Researcher: The target is a cyclodipeptide synthase from Streptomyces, an enzyme of the family that builds cyclic dipeptides from aminoacyl-tRNAs. The sequence may be one domain of it.
Target: MPSEVTSSLTIPKTTSPPSRRRRYKTEIAFVSPVSDRHTFEEHSNCFLGISLENSNFRPIKVRSMVEWISRRFSRCTVLVGDSIHRITLESTRGLCPPEALTEALRLGREFIDEQAHIFDDFRDRTDFTFINCSEVQTSDAYQSYHRALRDYFSQDANFYTSVEAFGRRYHSKHSNGASEAELERRIQMSSDYFLEEFAIFCCLKERGLPVMLYPGSFSTLSEIAAGEHEGAPKELRDLIVVSLKLQGR
And this is the 66-residue minibinder we start from.
Starting binder: LKEAIKRLGFTDQEALDLFDAWVFQRIFPIAWEDLSPKEQELKEYFDDNFPDALFSDNPEEEFRRS

Modelled complex:
């Protein structure tokens, strides 16, 4: 891989001269709970979730979201989904647990190395700081939230069904000859991913970050915000989720 | 949509499979470098023309109605 090609922000998908369609406009798709739709910007702190290997986090799209955030919040924690991505690597690429974790952490470092400059371009308006999911997961608070969420998951059928639904929809369509036992294992792994993710969100909420921004949806969090799953931790019930969409123009 | 899928050389099922992968990319991404150029083009078409589908209760039905 030639170093002269990778020394700039001219990304292979954008090697042609910039076109009019290369800009993206960030818009609010919805806010959960709905009652916060017109007031969430009163908070000065937020966090932005980063998913690795996701097309919504290519540089041009990240820049659109970062610019949108810089106009609305004075501080934004950039939560890099490194460690939790190991679960996807294990379940979909067959990596063993140590190799999956090593690769997930590497991908997280790579995201920061390649894209931190985009966030730095807006430092005059918003203080962007990075934190990895792996760092949050070392805290005692994480262990407590994760334990509570796993207990609730095991004890409440409605929460169990809600958490596993995303992975069940995916793996049912992408079985590729896997046995029923292997499919159930993969579905359980995707549920593990969400339980870890929710515990991390609880940690950030507890640290004073009341608004989560993400270019996608979280059906279980929307249900919680609507008053379902009352056994979920208070921090998760009180979290404001702003789902962003990116419109190419 | 159906005209765009045909112009790019995909069957309806191939396009639906990519659409599903795009919908599920929150935790089940396909690495950009693993996509063929035509698959990359179709994924960008989804980004540009169906951004609301990421939030739909039934994205497969939205795909089929297009």
């Amino acid at each position: 891989m030639p170093s002269e090609v990778t020394s700039s922000l001219t990304i292979p998908k954008t090697t042609s001269p910039p076109s009019r369609r290369r800009r993206y406009k960030t818009e609010i798709a919805f806010v959960s709970p709905v009652s916060d739709r017109h007031t969430f910007e009163e908070h000065s702190n937020c966090f932005l979730g980063i998913s690795l290997e996701n097309s919504n986090f290519r540089p041009i799209k990240v820049r659109s979201m970062v610019e949108w955030i810089s106009r609305r919040f004075s501080r934004c924690t950039v939560l890099v989904g490194d460690s939790i991505h190991r679960i996807t690597l294990e379940s979909t690429r067959g990596l063993c647990p140590p190799e999956a974790l090593t690769e997930a952490l590497r991908l997280g470092r790579e995201f920061i190395d390649e894209q931190a400059h985009i966030f730095d371009d807006f430092r005059d308006r918003t203080d962007f700081t990075f934190i990895n999911c792996s760092e949050v997961q070392t805290s005692d608070a994480y262990q407590s939230y994760h334990r509570a969420l796993r207990d609730y998951f095991s004890q409440d059928a409605n929460f169990y069904t809600s958490v596993e639904a995303f992975g069940r929809r995916y793996h049912s369509k992408h079985s590729n000859g896997a046995s029923e036992a292997e499919l159930e294992r993969r579905i359980q792994m995707s549920s593990d991913y969400f339980l870890e993710e929710f515990a991390i969100f609880c940690c950030l909420k507890e640290r004073g970050l009341p608004v989560m921004l993400y270019p996608g949806s979280f059906s279980t969090l929307s249900e919680i915000a609507a008053g379902e799953h009352e056994g979920a931790p208070k921090e998760l019930r009180d979290l404001i989720v702003v789902s962003l969409k990116l419109q190419g123009r | 949509l159906k005209e765009a899928i045909k112009r790019l050389g995909f069957t309806d099922q191939e396009a639906l499979d990519l659409f599903d992968a795009w919908v599920f990319q929150r935790i089940f991404p396909i690495a950009w470098e693993d996509l063929s150029p035509k698959e990359q083009e179709l994924k960008e078409y989804f980004d540009d023309n169906f951004p609301d589908a990421l939030f739909s209760d039934n994205p497969e039905e939205e795909f089929r109605r297009s």
Where does the binder sit?

Modeller: Its second helix lies against target helices carrying Phe166, Tyr170, Tyr193, Phe194 and Glu197. The third helix faces a basic patch: Arg22, Arg58 and Lys61. A later loop places binder Phe55 beside target strands at Ala29, Phe30 and Lys245. The target's Asn54 and Ser55 lie near binder Gln25. All of this, structures and rankings alike, comes out of a computer model; nothing has been tested at the bench, so real binding remains unknown.

Researcher: Take three loop replacements together: p.Pro29Glu, p.Pro51Glu and p.Asp52Tyr. How does that design fare?

Modeller: It is far inferior by the score, so the starting design stays the current lead. There, Pro29 packs against the target's Glu53 and His85, Pro51 makes only light contact with Leu246 and Gln247, and Asp52 forms a salt bridge with Lys245. The model finds no reliable pose for the variant, so its new contacts can't be read. Bringing Glu29 near the target's Glu53 could add repulsion, but the three effects can't be separated.

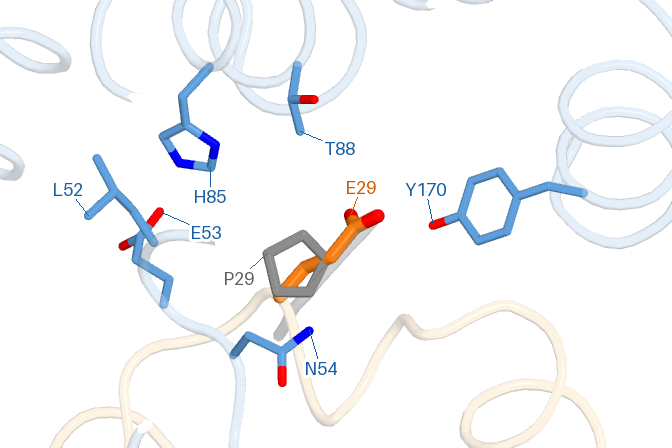
Close-up of p.Pro29Glu laid onto the earlier design's pose, old side chain gray, new one orange, and target residues including Glu53 and His85 blue. Here and below, any dashes link polar atoms that lie close in one sampled model; a bond that most other predictions lack is treated as absent in the text.

Researcher: What about p.Ile27Gln and p.Asp48His, on helices 2 and 3, with p.Trp32Glu in the loop between them?

Modeller: Far inferior by the score; the current lead is unchanged. Ile27 sits among the target's Phe166, Ser190, Tyr193 and Phe194, and its backbone hydrogen-bonds to Thr88. Trp32 packs on Arg58, while Asp48 uses its backbone to reach Gln247. Again the variant has no trustworthy pose. Polar Gln27 probably suits those aromatic neighbours poorly, though the blame can't be assigned to one replacement.

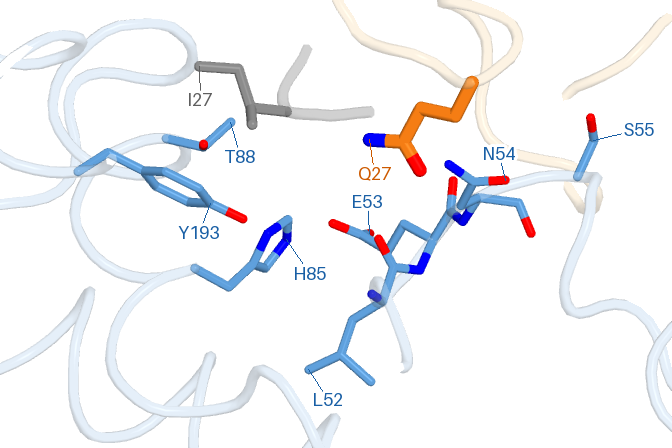
Close-up of p.Ile27Gln laid onto the earlier design's pose, with target residues including Thr88 and Tyr193.

Researcher: Now a single replacement in the later loop, p.Phe55Asn?

Modeller: That design is inferior by the score and is not kept. Phe55 packs across the target's Ala29, Phe30, Gly216, Ser217, Ser243 and Lys245. With Asn55 the predicted placement is too uncertain to list contacts. A likely reason is that a smaller, polar side chain can't replace the broad aromatic packing.

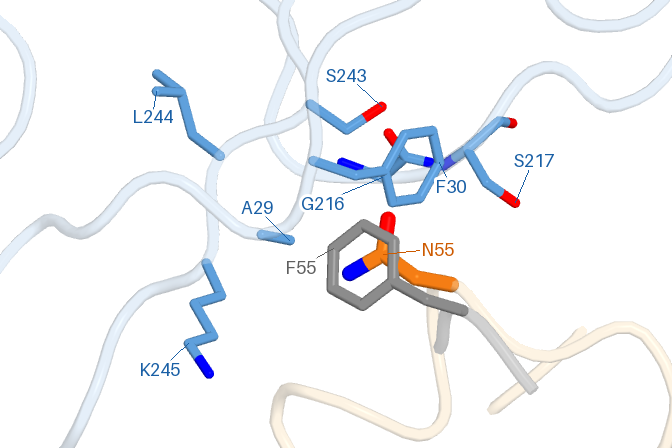
Close-up of p.Phe55Asn beside the target's Ala29, Phe30, Gly216, Ser217, Ser243, Leu244 and Lys245.

Researcher: On helix 2, does shortening a side chain with p.Gln25Asn change much?

Modeller: It is superior by the score, and Asn25 enters the current lead. Gln25 packs on the target's Asn54 and hydrogen-bonds to Ser55, both side chain and backbone. Asn25 gives up Ser55 but hydrogen-bonds to Asn54; the binder's own backbone bond to Asn54 persists. Nearby, Ala31 gains packing and a backbone bond with Glu53, while Pro29 trades His85 for Asn54. Those neighbouring gains may explain the result better than position 25 itself does.

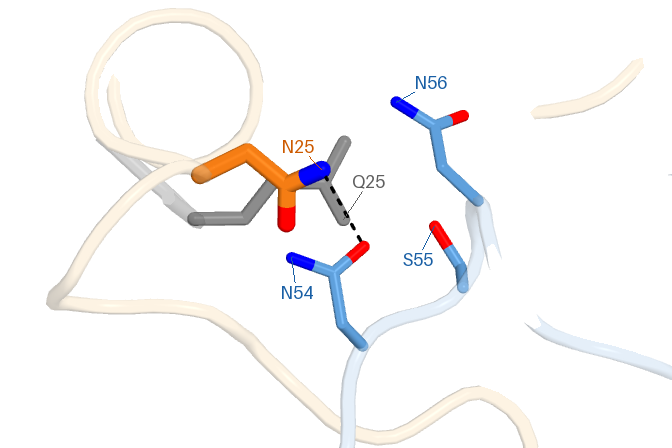
Close-up of p.Gln25Asn beside the target's Asn54, Ser55 and Asn56.

Researcher: And the next residue along, p.Arg26His?

Modeller: Far inferior by the score, so Arg26 remains. Arg26 packs on the target's Phe194, Tyr214 and Phe218 and forms a salt bridge with Glu197. His26 keeps all that packing but has a hydrogen bond to Glu197 instead. Elsewhere, Ala31 loses its backbone bond to Glu53, Asp47 loses one to Gly248, and Trp32 no longer packs on Ser55. The contacts don't fully account for so large a drop.

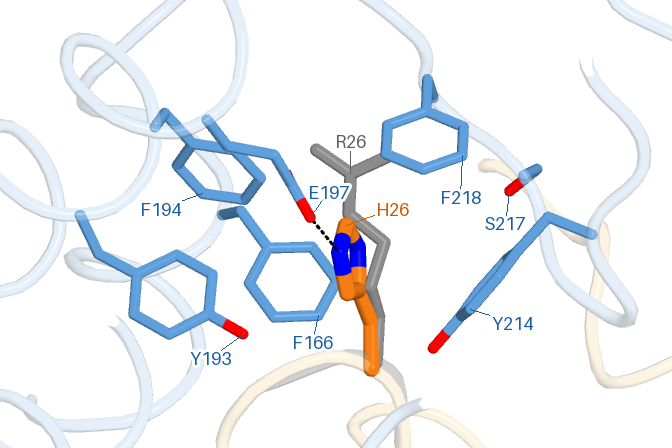
Close-up of p.Arg26His beside target residues including Phe194, Glu197, Tyr214 and Phe218.

Researcher: Suppose we add a negative charge in the loop before helix 4, with p.Asn58Asp?

Modeller: This design is inferior by the score and is set aside. Neither Asn58 nor Asp58 holds a steady contact with the target. The one recorded change is distant: Trp32 stops packing on the target's Ser55. That leaves the result largely unexplained.

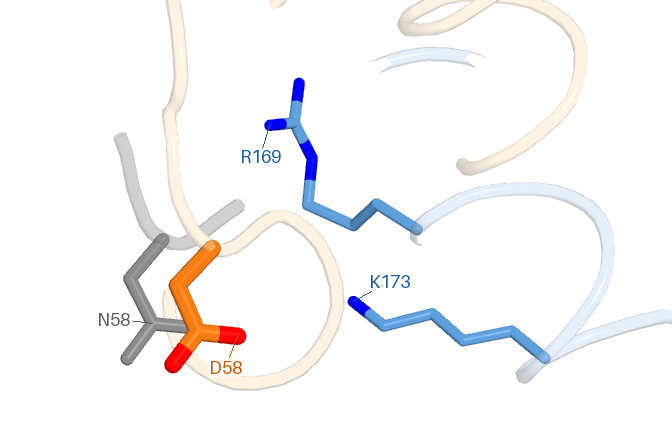
Close-up of p.Asn58Asp with the target's Arg169 and Lys173.

Researcher: On helix 3, what does p.Lys43Tyr do?

Modeller: It is superior by the score; Tyr43 joins Asn25 in the current lead. Lys43 hydrogen-bonds to the target's Ser55 but sits near Lys61, another positive charge. Tyr43 packs on Ser55 instead. Asn25 gains packing on Asn54 and Pro51 on Lys245, while Trp32 loses Ser55. Relief from the repulsion at Lys61 is a plausible cause.

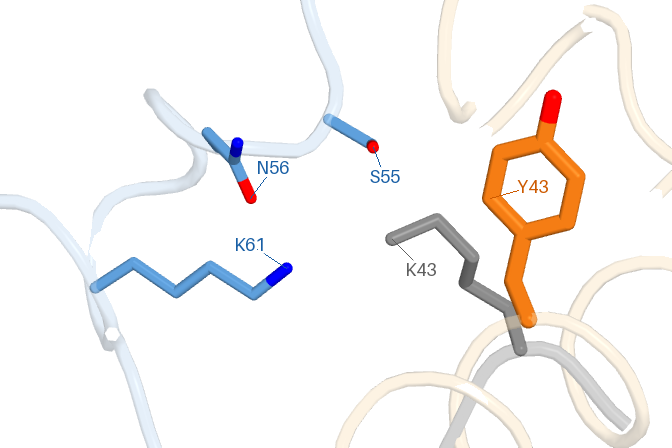
Close-up of p.Lys43Tyr beside the target's Ser55, Asn56 and Lys61.

Researcher: Would an aromatic residue also suit position 25, as p.Asn25Tyr?

Modeller: No, it is inferior by the score, and Asn25 stays. Tyr25 packs on the target's Asn54 and Tyr214, but the backbone bond to Asn54 disappears. Ile27 also loses its backbone bond to Thr88 and its packing on Ser190 and Tyr193, picking up Tyr170 and His171. Asp20 gains a hydrogen bond to His174. The larger side chain may be disturbing how helix 2 sits.

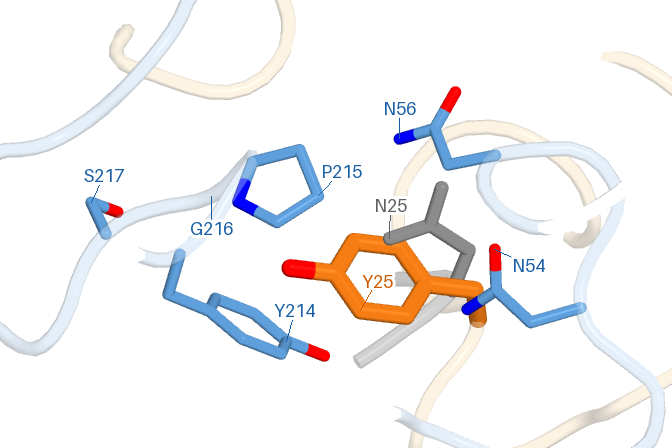
Close-up of p.Asn25Tyr beside target residues including Asn54 and Tyr214.

Researcher: Consider three replacements at once: p.Phe24Gln on helix 2, p.Asp34Lys in the following loop and p.Glu44Gln on helix 3.

Modeller: Far inferior by the score; none is carried forward. Phe24 packs on the target's Phe166, Arg169 and Tyr170, and Gln24 loses Arg169. Asp34 has only a passing contact with Arg93, where Lys34 brings like charge. Glu44 has salt bridges to Arg22 and Arg58; Gln44 retains only packing on Arg22. Asp47 and Asp48 also lose hydrogen bonds, to Gly248 and Arg249. Less favourable charge beside the target's arginines is a reasonable suspect, but the trio can't be split.

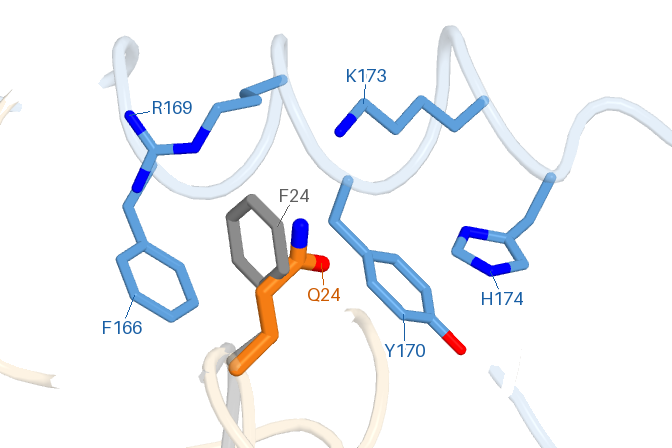
Close-up of p.Phe24Gln beside the target's Phe166, Arg169, Tyr170, Lys173 and His174.

Researcher: If position 55 favours an aromatic ring, is p.Phe55Tyr tolerated?

Modeller: It is inferior by the score, so Phe55 stays. Tyr55 keeps most of the packing, though not Ser243, and hydrogen-bonds to the backbone of the target's Gly216 and Leu244. In exchange, Leu54 loses its backbone bond to Ser217, Asp48 its bond to the Arg249 backbone, and Pro51 its packing on Lys245. The added polar group seems to cost more around it than it earns.

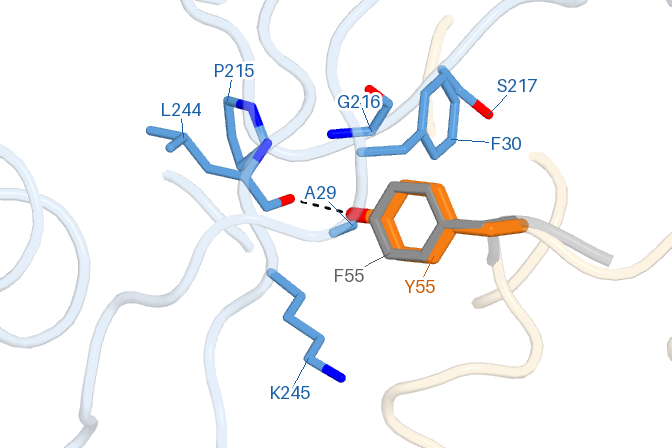
Close-up of p.Phe55Tyr beside target residues including Gly216, Leu244 and Lys245.

Researcher: At the start of helix 2, does p.Asp20Ser matter?

Modeller: The two designs are level by the score, and the current lead keeps Asp20. Asp20 forms a salt bridge with the target's Lys173 and packs on His174. Ser20 has just a hydrogen bond to His174. Binder Glu60 also pairs with Lys173 in the starting design, which may soften the loss.

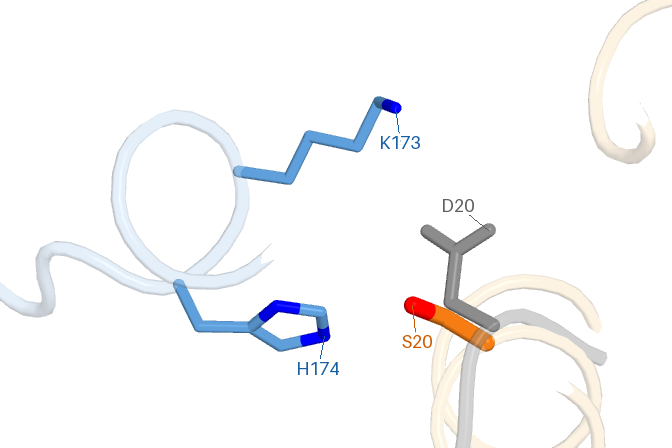
Close-up of p.Asp20Ser beside the target's Lys173 and His174.

Researcher: Next, p.Asn25Gln and p.Arg26His on helix 2, joined by p.Leu54Met in the later loop?

Modeller: This design is superior by the score, and Gln25, His26 and Met54 all enter the current lead alongside Tyr43. Gln25 restores the side-chain hydrogen bonds to the target's Ser55 and keeps the Asn54 contacts. His26 again packs on Phe194, Tyr214 and Phe218, with a hydrogen bond replacing the Glu197 salt bridge. Met54 only grazes Asn56, Pro215 and Ser217, whereas Leu54 has a backbone bond to Ser217. Pro29 and Pro51 lose packing on Asn54 and Lys245. Since p.Arg26His alone is far inferior in an earlier background, its effect appears to depend on context; the contacts don't show why, or which replacement helps.

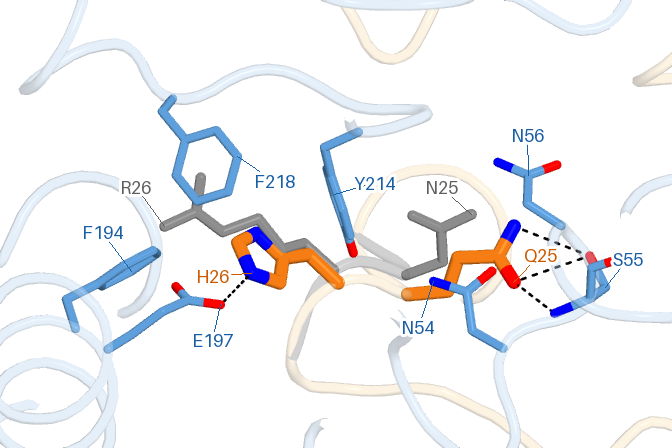
Close-up of p.Arg26His and p.Asn25Gln beside target residues including Asn54, Ser55, Glu197 and Tyr214.

Researcher: Can helix 3 accept a reversed charge, p.Asp48Lys?

Modeller: By the score it is neither superior nor inferior, and Asp48 is retained. Asp48 has a salt bridge with the target's Arg22, a backbone bond to Gln247 and packing on Gly248. Lys48 loses only the salt bridge. The surviving backbone bond and packing may be enough to hold this spot.

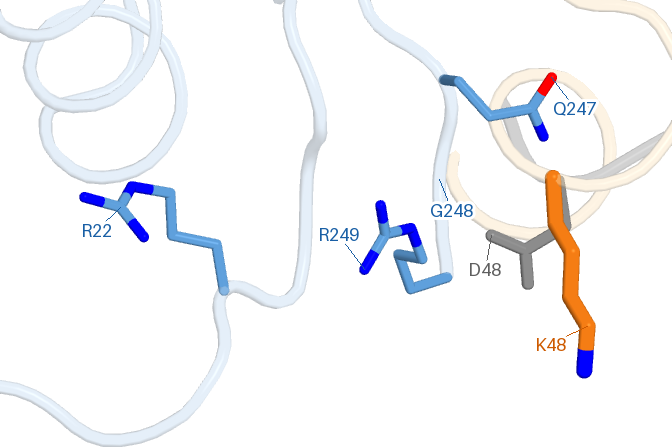
Close-up of p.Asp48Lys beside the target's Arg22, Gln247, Gly248 and Arg249.

Researcher: Back at position 20, how about a neutral but longer side chain, p.Asp20Gln?

Modeller: Level by the score, so Asp20 stays. Gln20 packs on the target's Lys173 and His174 but has no salt bridge. As with Ser20, the charge at this position appears dispensable.

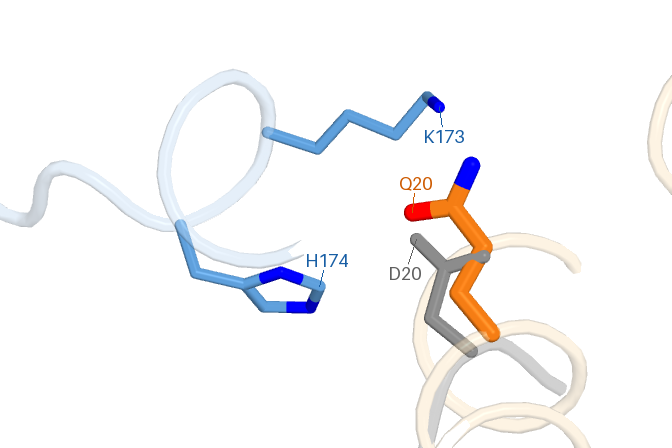
Close-up of p.Asp20Gln beside the target's Lys173 and His174.

Researcher: With His26 now surrounded by aromatics, what happens with p.His26Phe?

Modeller: The design is inferior by the score, and His26 remains. Phe26 packs on the target's Phe194, Glu197, Tyr214 and Phe218, and adds Phe166. What it lacks is the hydrogen bond to Glu197. Leaving that acidic residue without a polar partner probably outweighs the extra packing.

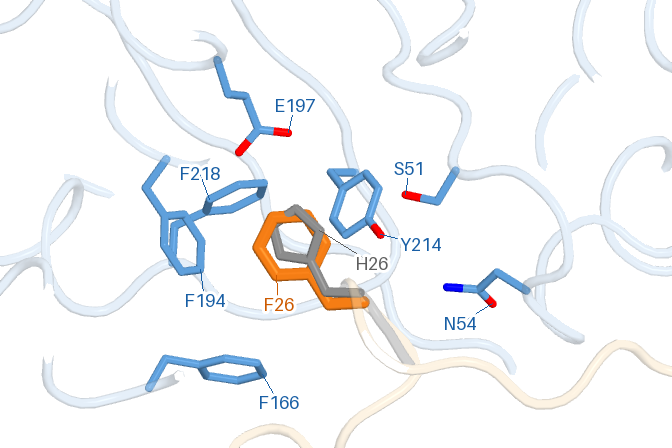
Close-up of p.His26Phe beside target residues including Phe166, Phe194, Glu197 and Phe218.

Researcher: Does lengthening the acid at position 52, with p.Asp52Glu, make a difference?

Modeller: None that separates them by the score; Asp52 is kept. Both acids form a salt bridge with the target's Lys245, and Glu52 also packs on it. Preserving the negative charge is the simplest explanation for the tie.

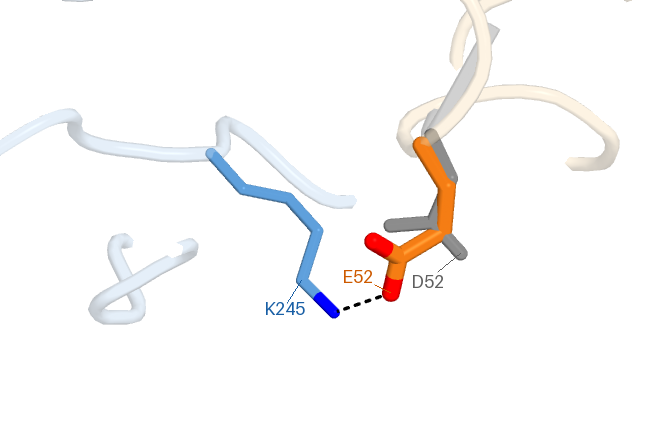
Close-up of p.Asp52Glu beside the target's Lys245.

Researcher: Then p.His26Val, p.Glu44Asp and p.Asp52Tyr, spread over helix 2, helix 3 and the later loop?

Modeller: Far inferior by the score, and all three are dropped. Val26 packs on the target's Tyr193, Phe194 and Tyr214, losing Phe218 and the bond to Glu197. Asp44 keeps Arg22 and Arg58 but not the salt bridge to Arg20. Tyr52 packs on Ala29 and Lys245 without a salt bridge. Backbone bonds from Gln25 to Asn54 and Ile27 to Thr88 also vanish, despite new contacts from Pro29 and Ile30. Lost polar and charged pairing is a likely theme, with no single culprit.

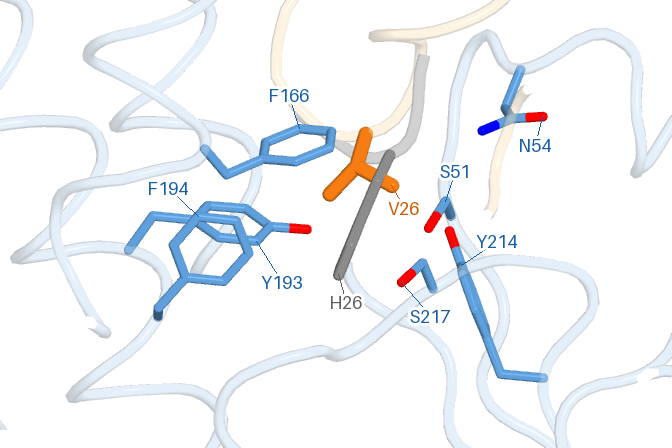
Close-up of p.His26Val beside target residues including Tyr193, Phe194 and Tyr214.

Researcher: And p.Asp20Glu, which keeps the charge but extends the side chain?

Modeller: It is on a par by the score, so the current lead stands. Glu20 keeps the salt bridge with the target's Lys173 but no longer packs on His174; Met54 gains packing on Asn56. Similar charge at both ends of the comparison fits the absence of change.

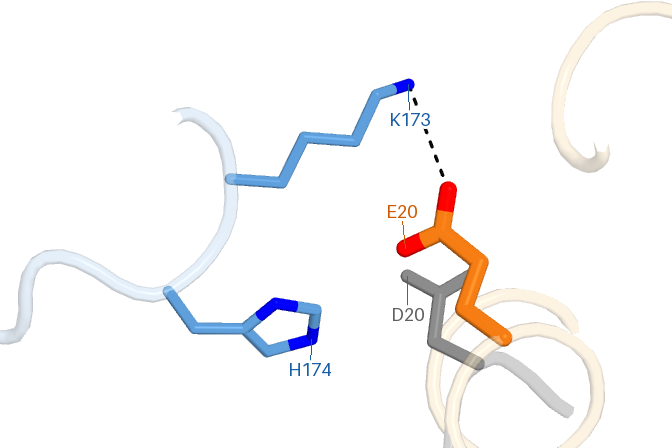
Close-up of p.Asp20Glu beside the target's Lys173 and His174.

Researcher: Which design is best overall, then?

Modeller: The one carrying p.Arg26His, p.Lys43Tyr and p.Leu54Met relative to the start, with Gln25 back in place. It is far superior to the starting design by the score, and its modelled interface is confident.
Best design: LKEAIKRLGFTDQEALDLFDAWVFQHIFPIAWEDLSPKEQELYEYFDDNFPDAMFSDNPEEEFRRS

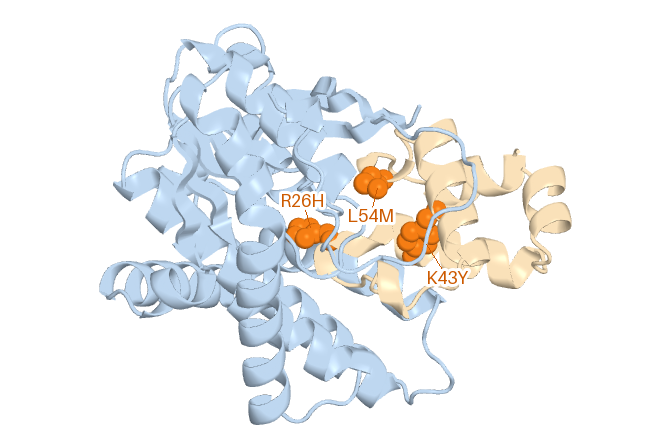
The whole final complex, target pale blue and binder pale orange, with the side chains that differ from the start shown as orange spheres.

Researcher: What do the predictions say this target wants from a binder?

Modeller: They favor a greasy face on helix 2. Phe24 and Ile27 meet the Phe166 and Tyr170 region and the Tyr193 and Phe194 region, respectively; polar replacements there appear only in far inferior combinations, so that lesson is tentative. Position 26 needs contact with aromatics plus a polar partner for the target's Glu197. His26 serves in the best design, but not in every background, and Phe26 is inferior.

At position 25, Asn or Gln can work beside Asn54 and Ser55, while bulky Tyr is disfavored. Position 55 wants Phe specifically: both Asn and Tyr are inferior. Position 43 favors Tyr over Lys near the target's Lys61.

Acids suit the basic patches. Glu44 faces Arg20, Arg22 and Arg58, and either Asp or Glu works at 52 opposite Lys245. Losing charge at 44 or 52 occurs only in poor combinations, so the individual costs remain uncertain. Positions 20 and 48 are forgiving, even without their salt bridges. The predictions advise against adding positive charge near the target's arginines where an acid already pairs with them, although Lys48 is tolerated, and against trading Phe55's packing for extra hydrogen bonds.